# Mutating a nanobody against a GIY-YIG domain protein

The target is a GIY-YIG domain-containing protein, and the sequence used here may cover just one of its domains.

Target sequence: MVKRYFPYKSDKAGKKFYIINNEDKKIYFGATGYEHFTEGHLDERRKLAYFSRHRNDKINDPNSSGFWSFRYLWLYPSYDQAYKKIIPILKLYHLV

The binding site spans helices and loops, and the binder is a 120-residue nanobody.

Starting design: EVQLVESGGGLVQAGGSLRLSCAASGFTSNILVMYWYRQAPGKEREWVAAIFSSGSTDYADSVKGRFTISRDNSKNTVYLQMNSLKPEDTAVYYCNVLRFGSLGLLEDYWGQGTQVTVSS

Structure prediction before any mutation:
């Protein structure tokens, strides 16, 4: 059973995760070979540099790779905490 | 309404110093990161410095060692201390704040900018 707007481990080289949107399209995010904040390293300097490069309007759009990379990989200290914070936004947009 | 007001810009000789201020009003809380950006005539706006809510800082390579970002939470103000100024630092300097809004959506606020001119 495949859930929409749920992060699955990627089947594509170079990306760590994907979600499936309401058009059944895979949206990939998280470059491999990159150490992300959520992976337990908690590197504030890397988090800050990422935020400096990606502070745009698309970070609020659940259909963008930026939304998921920002929130699932960089904003919170664990995957479980990240997804708990994402769920209310998905409900706001009636996506879940 | 949230407003950001920059001040402290001006004309200064190369090698001199300026201290920019960004006063925030209408903020309640939930600031994630505060930035300084700059834009020279005919160029794209570029990131200069950032300070995270935790106090962690980072700088563009072109300003490392010369510029220091800081904040005063009691005055709701962020500062940019600019030392050893060069003509290539001439630009309009902008304050930018990224904060959490409702349900964890992110809100992005910009000031109007303050001019810094460094003469040779």
């Amino acid at each position: 059973m495949v859930k929409r707007y749920f992060p699955y481990k990627s089947d594509k080289a170079g990306k760590k995760f994907y979600i499936i949107n309401n058009e059944d399209k895979k949206i990939y995010f998280g470059a491999t070979g990159y150490e992300h904040f959520t992976e337990g390293h908690l590197d504030e300097r890397r988090k800050l540099a990422y935020f400096s490069r990606h502070r745009n309007d698309k970070i609020n759009d659940p259909n963008s790779s930026g939304f998921w990379s920002f929130r699932y990989l960089w904003l919170y200290p664990s995957y479980d905490q990240a997804y708990k914070k994402i769920i209310p936004i998905l409900k706001l947009y009636h996506l879940v | 309404e949230v407003q950001l007001v920059e001040s402290g810009g001006g004309l200064v000789q190369a090698g001199g110093s300026l201290r920019l201020s960004c006063a925030a009003s209408g903020f309640t809380s939930n600031i994630l990161v505060m930035y300084w950006y700059r834009q020279a005539p005919g160029k794209e706006r570029e990131w200069v410095a950032a300070i995270f809510s935790s106090g962690s800082t980072d700088y563009a390579d072109s300003v490392k060692g010369r510029f220091t970002i800081s904040r005063d939470n009691s005055k709701n103000t962020v500062y940019l201390q600019m030392n050893s100024l060069k003509p290539e630092d001439t630009a309009v300097y902008y304050c930018n704040v990224l904060r959490f809004g409702s349900l964890g959506l992110l809100e992005d606020y910009w000031g109007q900018g303050t001019q810094v001119t460094v003469s040779s």

Numbering is sequential along each chain, with no antibody scheme applied. The target site mixes hydrophobic residues, including Leu48, Phe51, Ile59, Phe70, Leu75, Ile89 and Leu92, with polar or charged ones such as Glu44, Arg45, Arg55, Asn60 and Arg71. All structures and binding effects here come from computation, not measurement. Each trial mutates the baseline, meaning the best binder design so far.

## Trial 1: Asp108 to Ser

With Asp108 changed to Ser, the binder's predicted hold on the target stays about the same. In CDR3, the aspartate's salt bridge to target Arg55 becomes a hydrogen bond from serine, suggesting that a short polar group can serve without a charge. The baseline keeps Asp108.

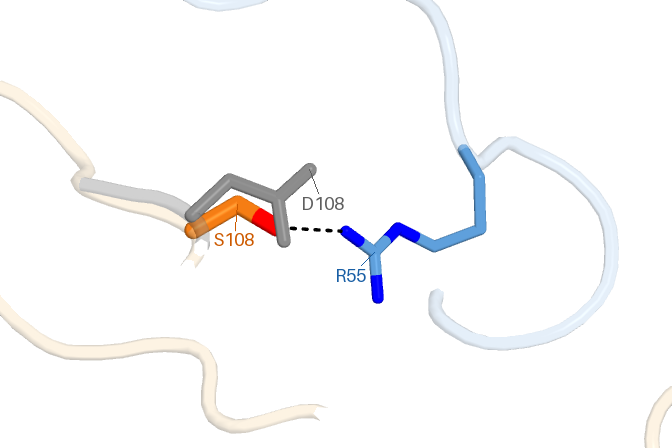
Asp108 to Ser beside target Arg55, with the old side chain gray, the new one orange and the target residue blue. Only one of the repeated predictions is pictured each time, with dashes for its possible hydrogen bonds; the text goes by what most predictions agree on, which may be fewer bonds.

## Trial 2: Tyr35 to Thr, Ala50 to Lys, Thr57 to Ile

Tyr35 to Thr, Ala50 to Lys and Thr57 to Ile leave the modelled hold far looser than the baseline's. Beforehand, Tyr35 in CDR1 hydrogen bonds to the target's Phe51 backbone and rests against its Ser52 and Arg55. In CDR2, Ala50 meets target Leu48, which Thr57 only grazes.

The mutant cannot be placed reliably on the target. Losing the tyrosine or crowding Leu48 with lysine may be responsible, but the effects cannot be separated. None of the mutations is kept.

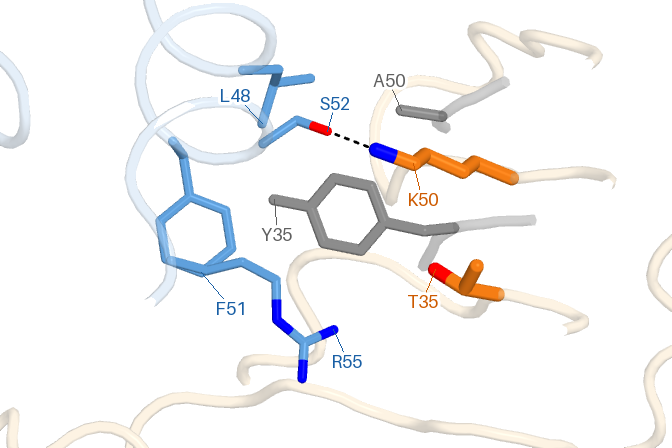
Tyr35 to Thr and Ala50 to Lys, with target Leu48, Phe51, Ser52 and Arg55.

## Trial 3: Ser54 to Tyr, Asn96 to Asp, Leu105 to Thr

What Ser54 to Tyr, Asn96 to Asp and Leu105 to Thr do together is sharply reduce predicted binding. In the baseline, Ser54 in CDR2 hydrogen bonds to target Glu44. In CDR3, Asn96 brushes target Arg55, and Leu105 lies against target Asn60 and Ile89.

No dependable bound structure emerges. Added bulk at 54 and lost hydrophobic surface at 105 are possible causes, and the set is dropped.

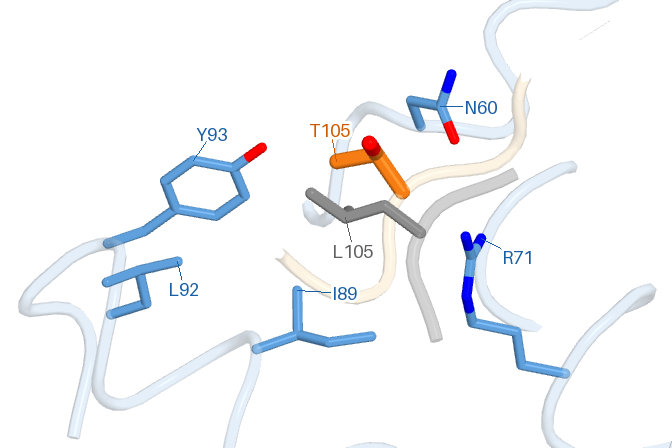
Leu105 to Thr, with target Asn60, Arg71, Ile89, Leu92 and Tyr93.

## Trial 4: Leu103 to Ile

The takeaway for Leu103 to Ile is that computed binding holds steady. Leucine at this CDR3 position contacts target Leu92, while isoleucine also reaches target Pro88 and Ile89. The wider hydrophobic contact brings no evident benefit, so the baseline stands.

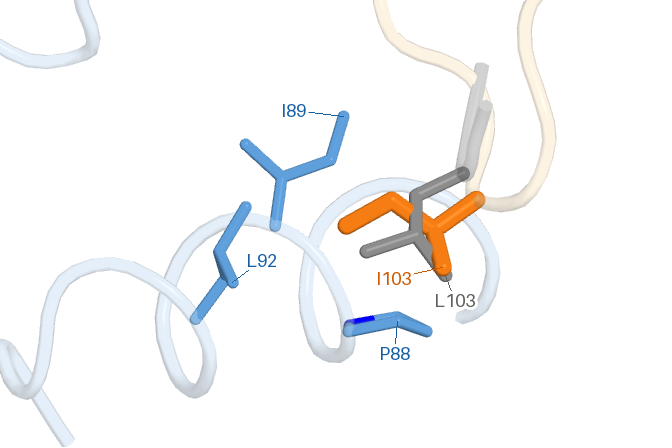
Leu103 to Ile, with target Pro88, Ile89 and Leu92.

## Trial 5: Phe52 to Leu, Asn96 to Ser, Leu106 to Ile

After Phe52 to Leu, Asn96 to Ser and Leu106 to Ile, predicted binding is better than the baseline's. Leu52 in CDR2 retains the phenylalanine's contacts with target Lys47, Leu48 and Phe51 and adds Glu44. Ser96 hydrogen bonds to target Arg55, which asparagine hardly reaches.

In CDR3, Ile106 preserves the backbone hydrogen bond to target Asn60 and the packing against target Ile59 and Phe70, and extends to Arg71. Binder Leu32 also gains contact with target Phe70. The fit appears closer in several places, though no single mutation can take the credit. All three enter the baseline.

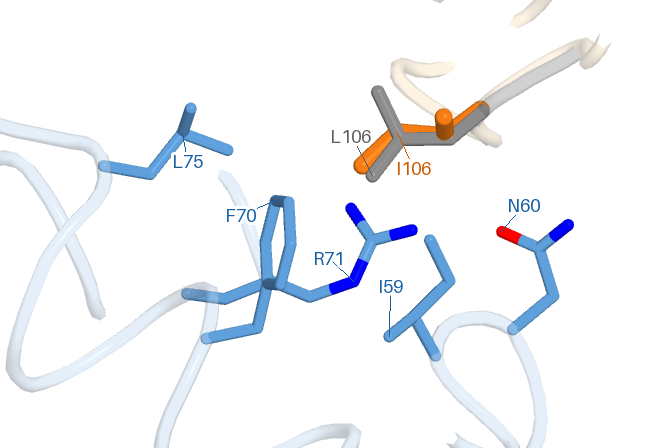
Leu106 to Ile, with target Ile59, Asn60, Phe70, Arg71 and Leu75.

## Trial 6: Leu52 to Ile, Ser96 to Lys, Ile106 to Val

I'd call Leu52 to Ile, Ser96 to Lys and Ile106 to Val a heavy loss for predicted binding. Ile52 gives up target Lys47, and the shorter Val106 gives up target Arg71. Lys96 loses the hydrogen bond to target Arg55 and brings a positive charge near it, which may be repulsive.

Binder Val33, Trp47 and Ser54 gain contacts, but binder Leu32 loses target Phe51 and Leu75, and binder Tyr35 loses target Ser52. The interface seems to shift broadly, and the set is discarded.

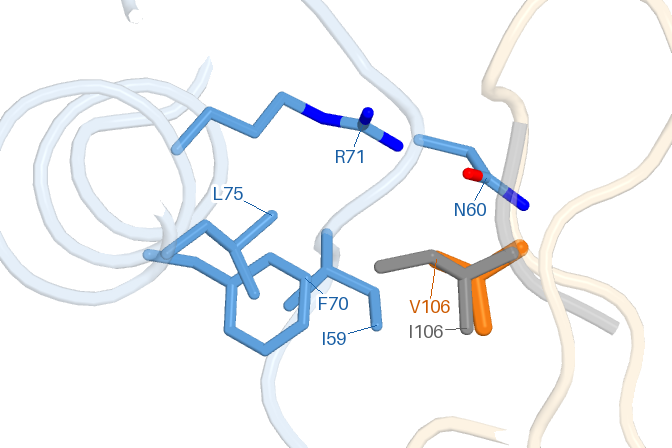
Ile106 to Val, with target Ile59, Asn60, Phe70, Arg71 and Leu75.

## Trial 7: Leu32 to Tyr

Once Leu32 becomes Tyr, the binder's hold is expected to loosen. This CDR1 leucine sits against target Phe51, Phe70 and Leu75. Tyrosine gains a hydrogen bond and packing with target Lys47 but loses Phe70, while binder Leu103 loses target Pro88. The new polar bond apparently does not repay a poorer fit to the hydrophobic patch. Leu32 stays.

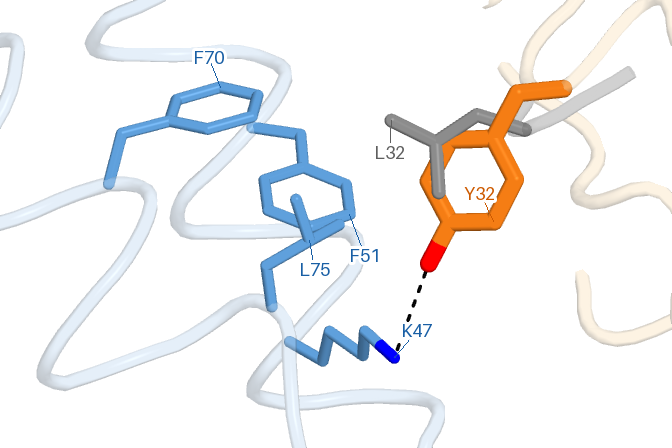
Leu32 to Tyr, with target Lys47, Phe51, Phe70 and Leu75.

## Trial 8: Leu32 to Phe

Leu32 to Phe leaves the predicted hold much as it is in the baseline. Phenylalanine covers target Phe51, Phe70 and Leu75, as leucine does. A ring is therefore tolerated, which points to the hydroxyl as tyrosine's likely drawback. The baseline is unchanged.

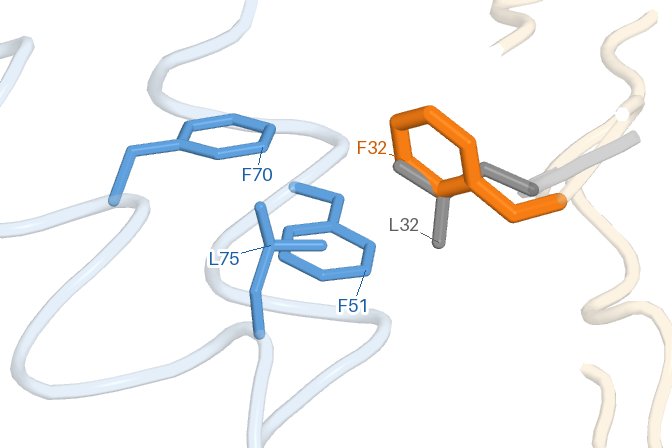
Leu32 to Phe, with target Phe51, Phe70 and Leu75.

## Trial 9: Leu32 to Trp

What Leu32 to Trp does is reduce modelled binding. Tryptophan still meets target Phe51, Phe70 and Leu75, but hydrogen bonds disappear between binder Tyr35 and the target's Phe51 backbone, and between binder Ser54 and target Glu44. Binder Trp110 also parts from target Arg55. The larger ring may nudge the nanobody out of position, and it is not kept.

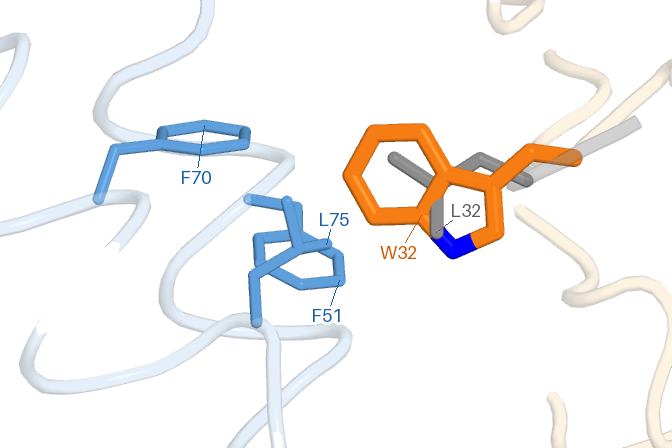
Leu32 to Trp, with target Phe51, Phe70 and Leu75.

## Trial 10: Ser56 to Gly, Gly104 to Leu, Leu105 to Ile

The takeaway for Ser56 to Gly, Gly104 to Leu and Leu105 to Ile is that predicted binding deteriorates severely. Position 56 in CDR2 only skims target Glu44 and Leu48 either way. Leu104 keeps the backbone hydrogen bond to target Arg71 and adds contact with target Lys85 and Ile89. Ile105 stays against target Asn60 but trades Ile89 for Leu92, and binder Leu103 loses target Pro88.

These contacts do not explain so large a loss, though replacing glycine could strain CDR3. The baseline stands.

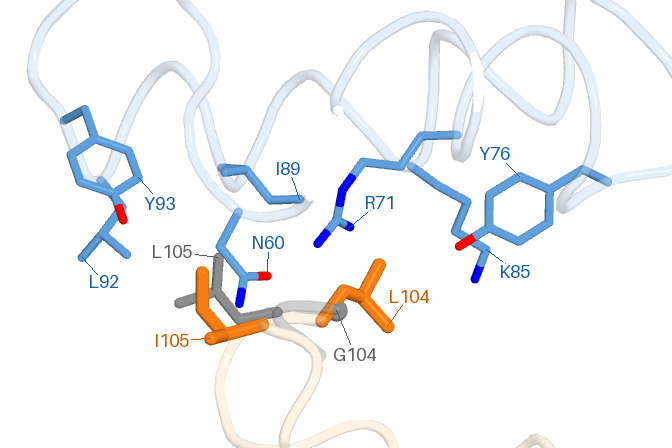
Leu105 to Ile and Gly104 to Leu, with target residues including Asn60, Arg71, Lys85, Ile89 and Leu92.

## Trial 11: Ser54 to Asn, Leu98 to Gln, Phe100 to Trp

After Ser54 to Asn, Leu98 to Gln and Phe100 to Trp, computed binding is probably worse than the baseline's. Asn54 loses serine's hydrogen bond to target Glu44. In CDR3, Gln98 remains against target Arg55, and Trp100 adds target Tyr76 to the existing Leu75 contact.

Elsewhere, binder Leu32 loses target Phe70 and binder Ile106 loses target Arg71. The losses may outweigh the gain, and the set is not adopted.

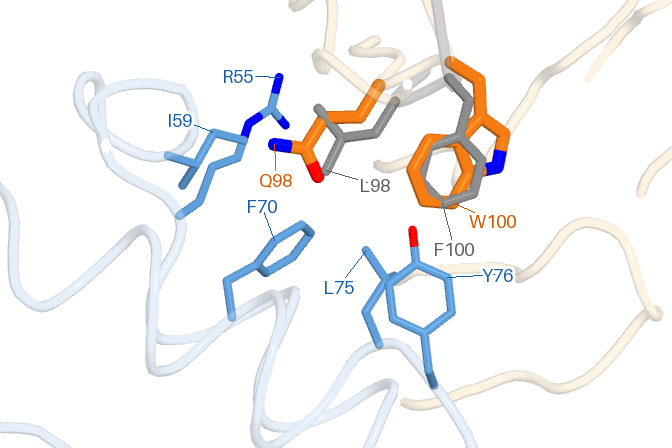
Phe100 to Trp and Leu98 to Gln, with target Arg55, Ile59, Phe70, Leu75 and Tyr76.

## Trial 12: Leu103 to Asp

I'd call Leu103 to Asp a winner for predicted binding. Leucine contacts target Pro88 and Leu92, whereas aspartate keeps only Leu92, so packing does not explain the gain. Together with the neutral isoleucine result, this suggests that the position has little need for hydrophobic bulk. Asp103 joins the baseline.

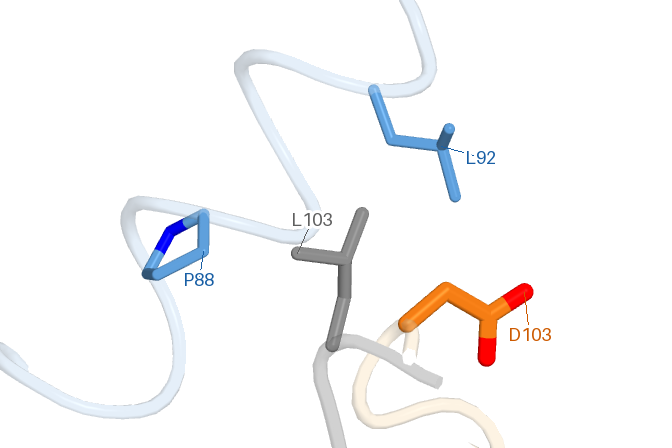
Leu103 to Asp, with target Pro88 and Leu92.

## Trial 13: Asp108 to Glu

With Asp108 changed to Glu, the modelled hold loosens. Glutamate keeps the salt bridge to target Arg55 and adds packing against it, so the contacts show no obvious defect. Since serine is tolerated here, the extra length may be the cost. Asp108 is retained.

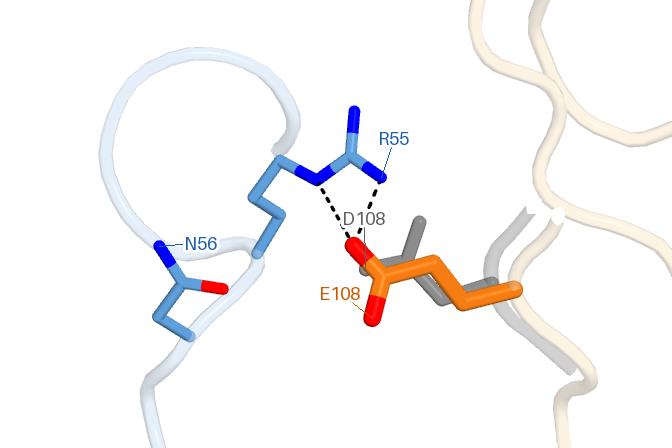
Asp108 to Glu, with target Arg55 and Asn56.

## Trial 14: Tyr109 to Gly

Tyr109 to Gly leaves the predicted hold far looser than the baseline's. This CDR3 tyrosine has no persistent contact with the target, yet the mutant yields no trustworthy complex. The ring may support the loop's shape, which flexible glycine would do poorly. Tyr109 stays.

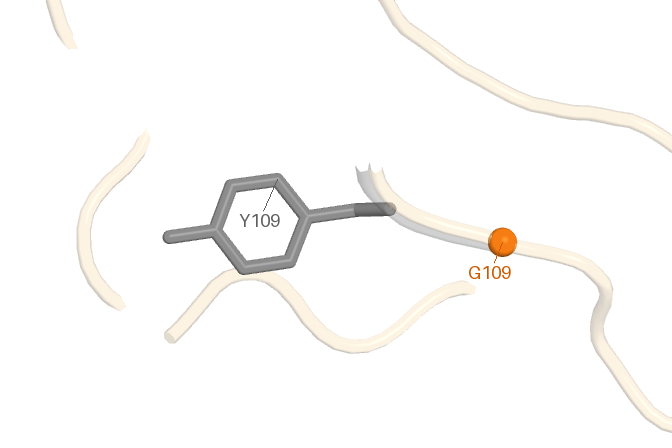
Tyr109 to Gly, with no target residue close enough to be drawn.

## Trial 15: Ser56 to Val

What Ser56 to Val does is boost predicted binding. In the current baseline, serine rests against target Glu44, while valine reaches both Glu44 and Arg45. Its methyl groups plausibly cover the carbon portions of these charged side chains. Val56 is carried forward.

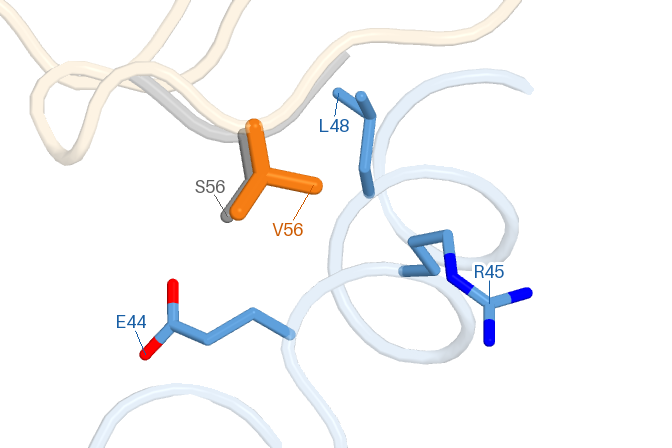
Ser56 to Val, with target Glu44, Arg45 and Leu48.

## Trial 16: Asp108 to Ser

The takeaway for Asp108 to Ser on the updated baseline is that computed binding holds steady. As in trial 1, a hydrogen bond replaces the salt bridge to target Arg55, again suggesting that the charge is dispensable. The baseline keeps aspartate.

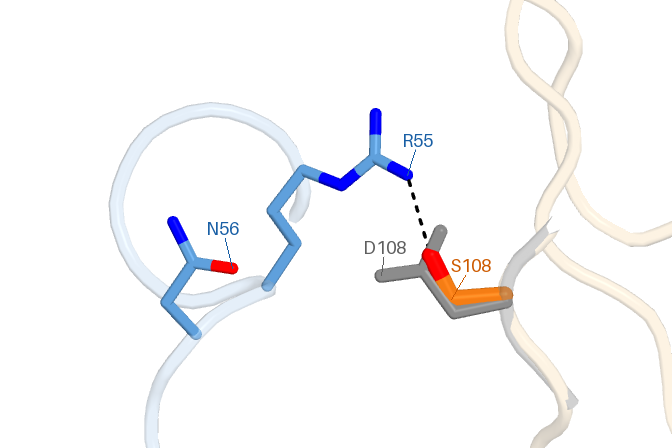
Asp108 to Ser, with target Arg55 and Asn56.

## Trial 17: Tyr35 to Asn, Ile51 to Asp, Asp103 to Arg

After Tyr35 to Asn, Ile51 to Asp and Asp103 to Arg, predicted binding is far worse than the baseline's. Asn35 hydrogen bonds to target Ser52 but loses tyrosine's contacts with target Phe51 and Arg55. Asp51 in CDR2 loses a faint contact with target Leu48 and may disturb the nanobody's core. Arg103 still meets target Leu92, with the charge reversed.

Framework Tyr37 leaves target Arg55 for the backbone of target Ser52, and binder Leu32 loses target Phe51, although binder Trp47 and Leu52 gain contacts. No single mutation can be blamed, and none is kept.

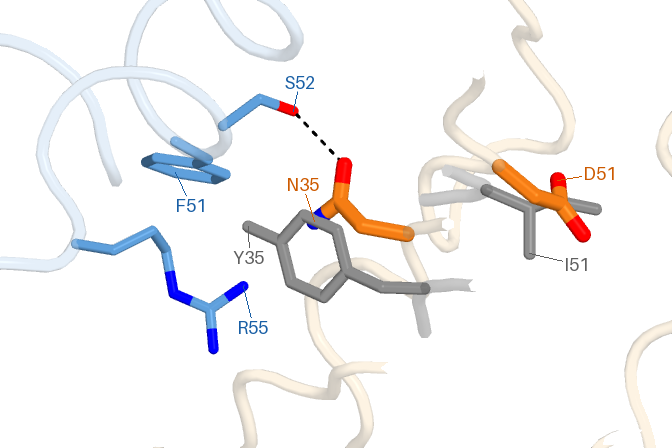
Tyr35 to Asn and Ile51 to Asp, with target Phe51, Ser52 and Arg55.

## The final design

The best design carries Phe52 to Leu, Ser56 to Val, Asn96 to Ser, Leu103 to Asp and Leu106 to Ile. It is predicted to bind far better than the start, with a confidently modelled interface.

Final sequence: EVQLVESGGGLVQAGGSLRLSCAASGFTSNILVMYWYRQAPGKEREWVAAILSSGVTDYADSVKGRFTISRDNSKNTVYLQMNSLKPEDTAVYYCSVLRFGSDGLIEDYWGQGTQVTVSS

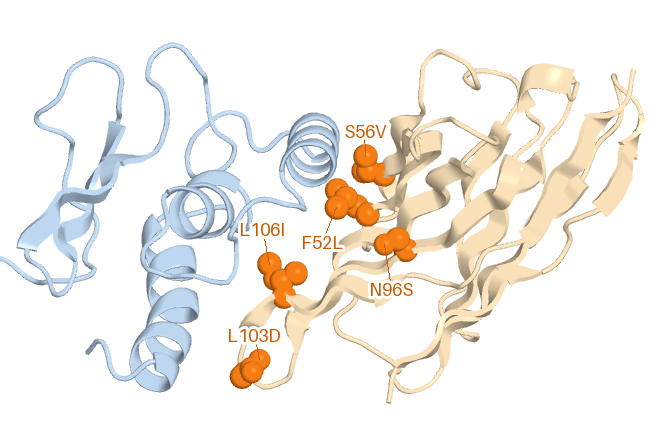
The whole final complex, with the target pale blue, the binder pale orange and side chains that differ from the start as orange spheres.

## What this target wants

The predictions favor surrounding target Arg55 with hydrogen bonds from binder Tyr37 and Ser96, packing from binder Tyr35, Leu98 and Trp110, and a short polar residue, Asp or Ser, at 108. The target's Phe51, Phe70 and Leu75 patch suits Leu or Phe at binder position 32, with binder Phe100 also covering Leu75.

Along the target helix bearing Glu44 and Leu48, the favored binder combines small Ala50, hydrogen-bonding Ser54 and aliphatic Leu52 and Val56. Its CDR3 has Asp at 103, backbone hydrogen bonds from Gly104 and Ile106, and hydrophobic Leu105 and Ile106 against target Ile59, Phe70, Ile89 and Leu92.

The predictions argue against Tyr or Trp at binder position 32, Glu at 108 and Gly at 109. Replacing Tyr35, Ser54, Gly104 or Leu105, or putting Lys at 96, also looks risky, although that evidence comes only from combined mutations.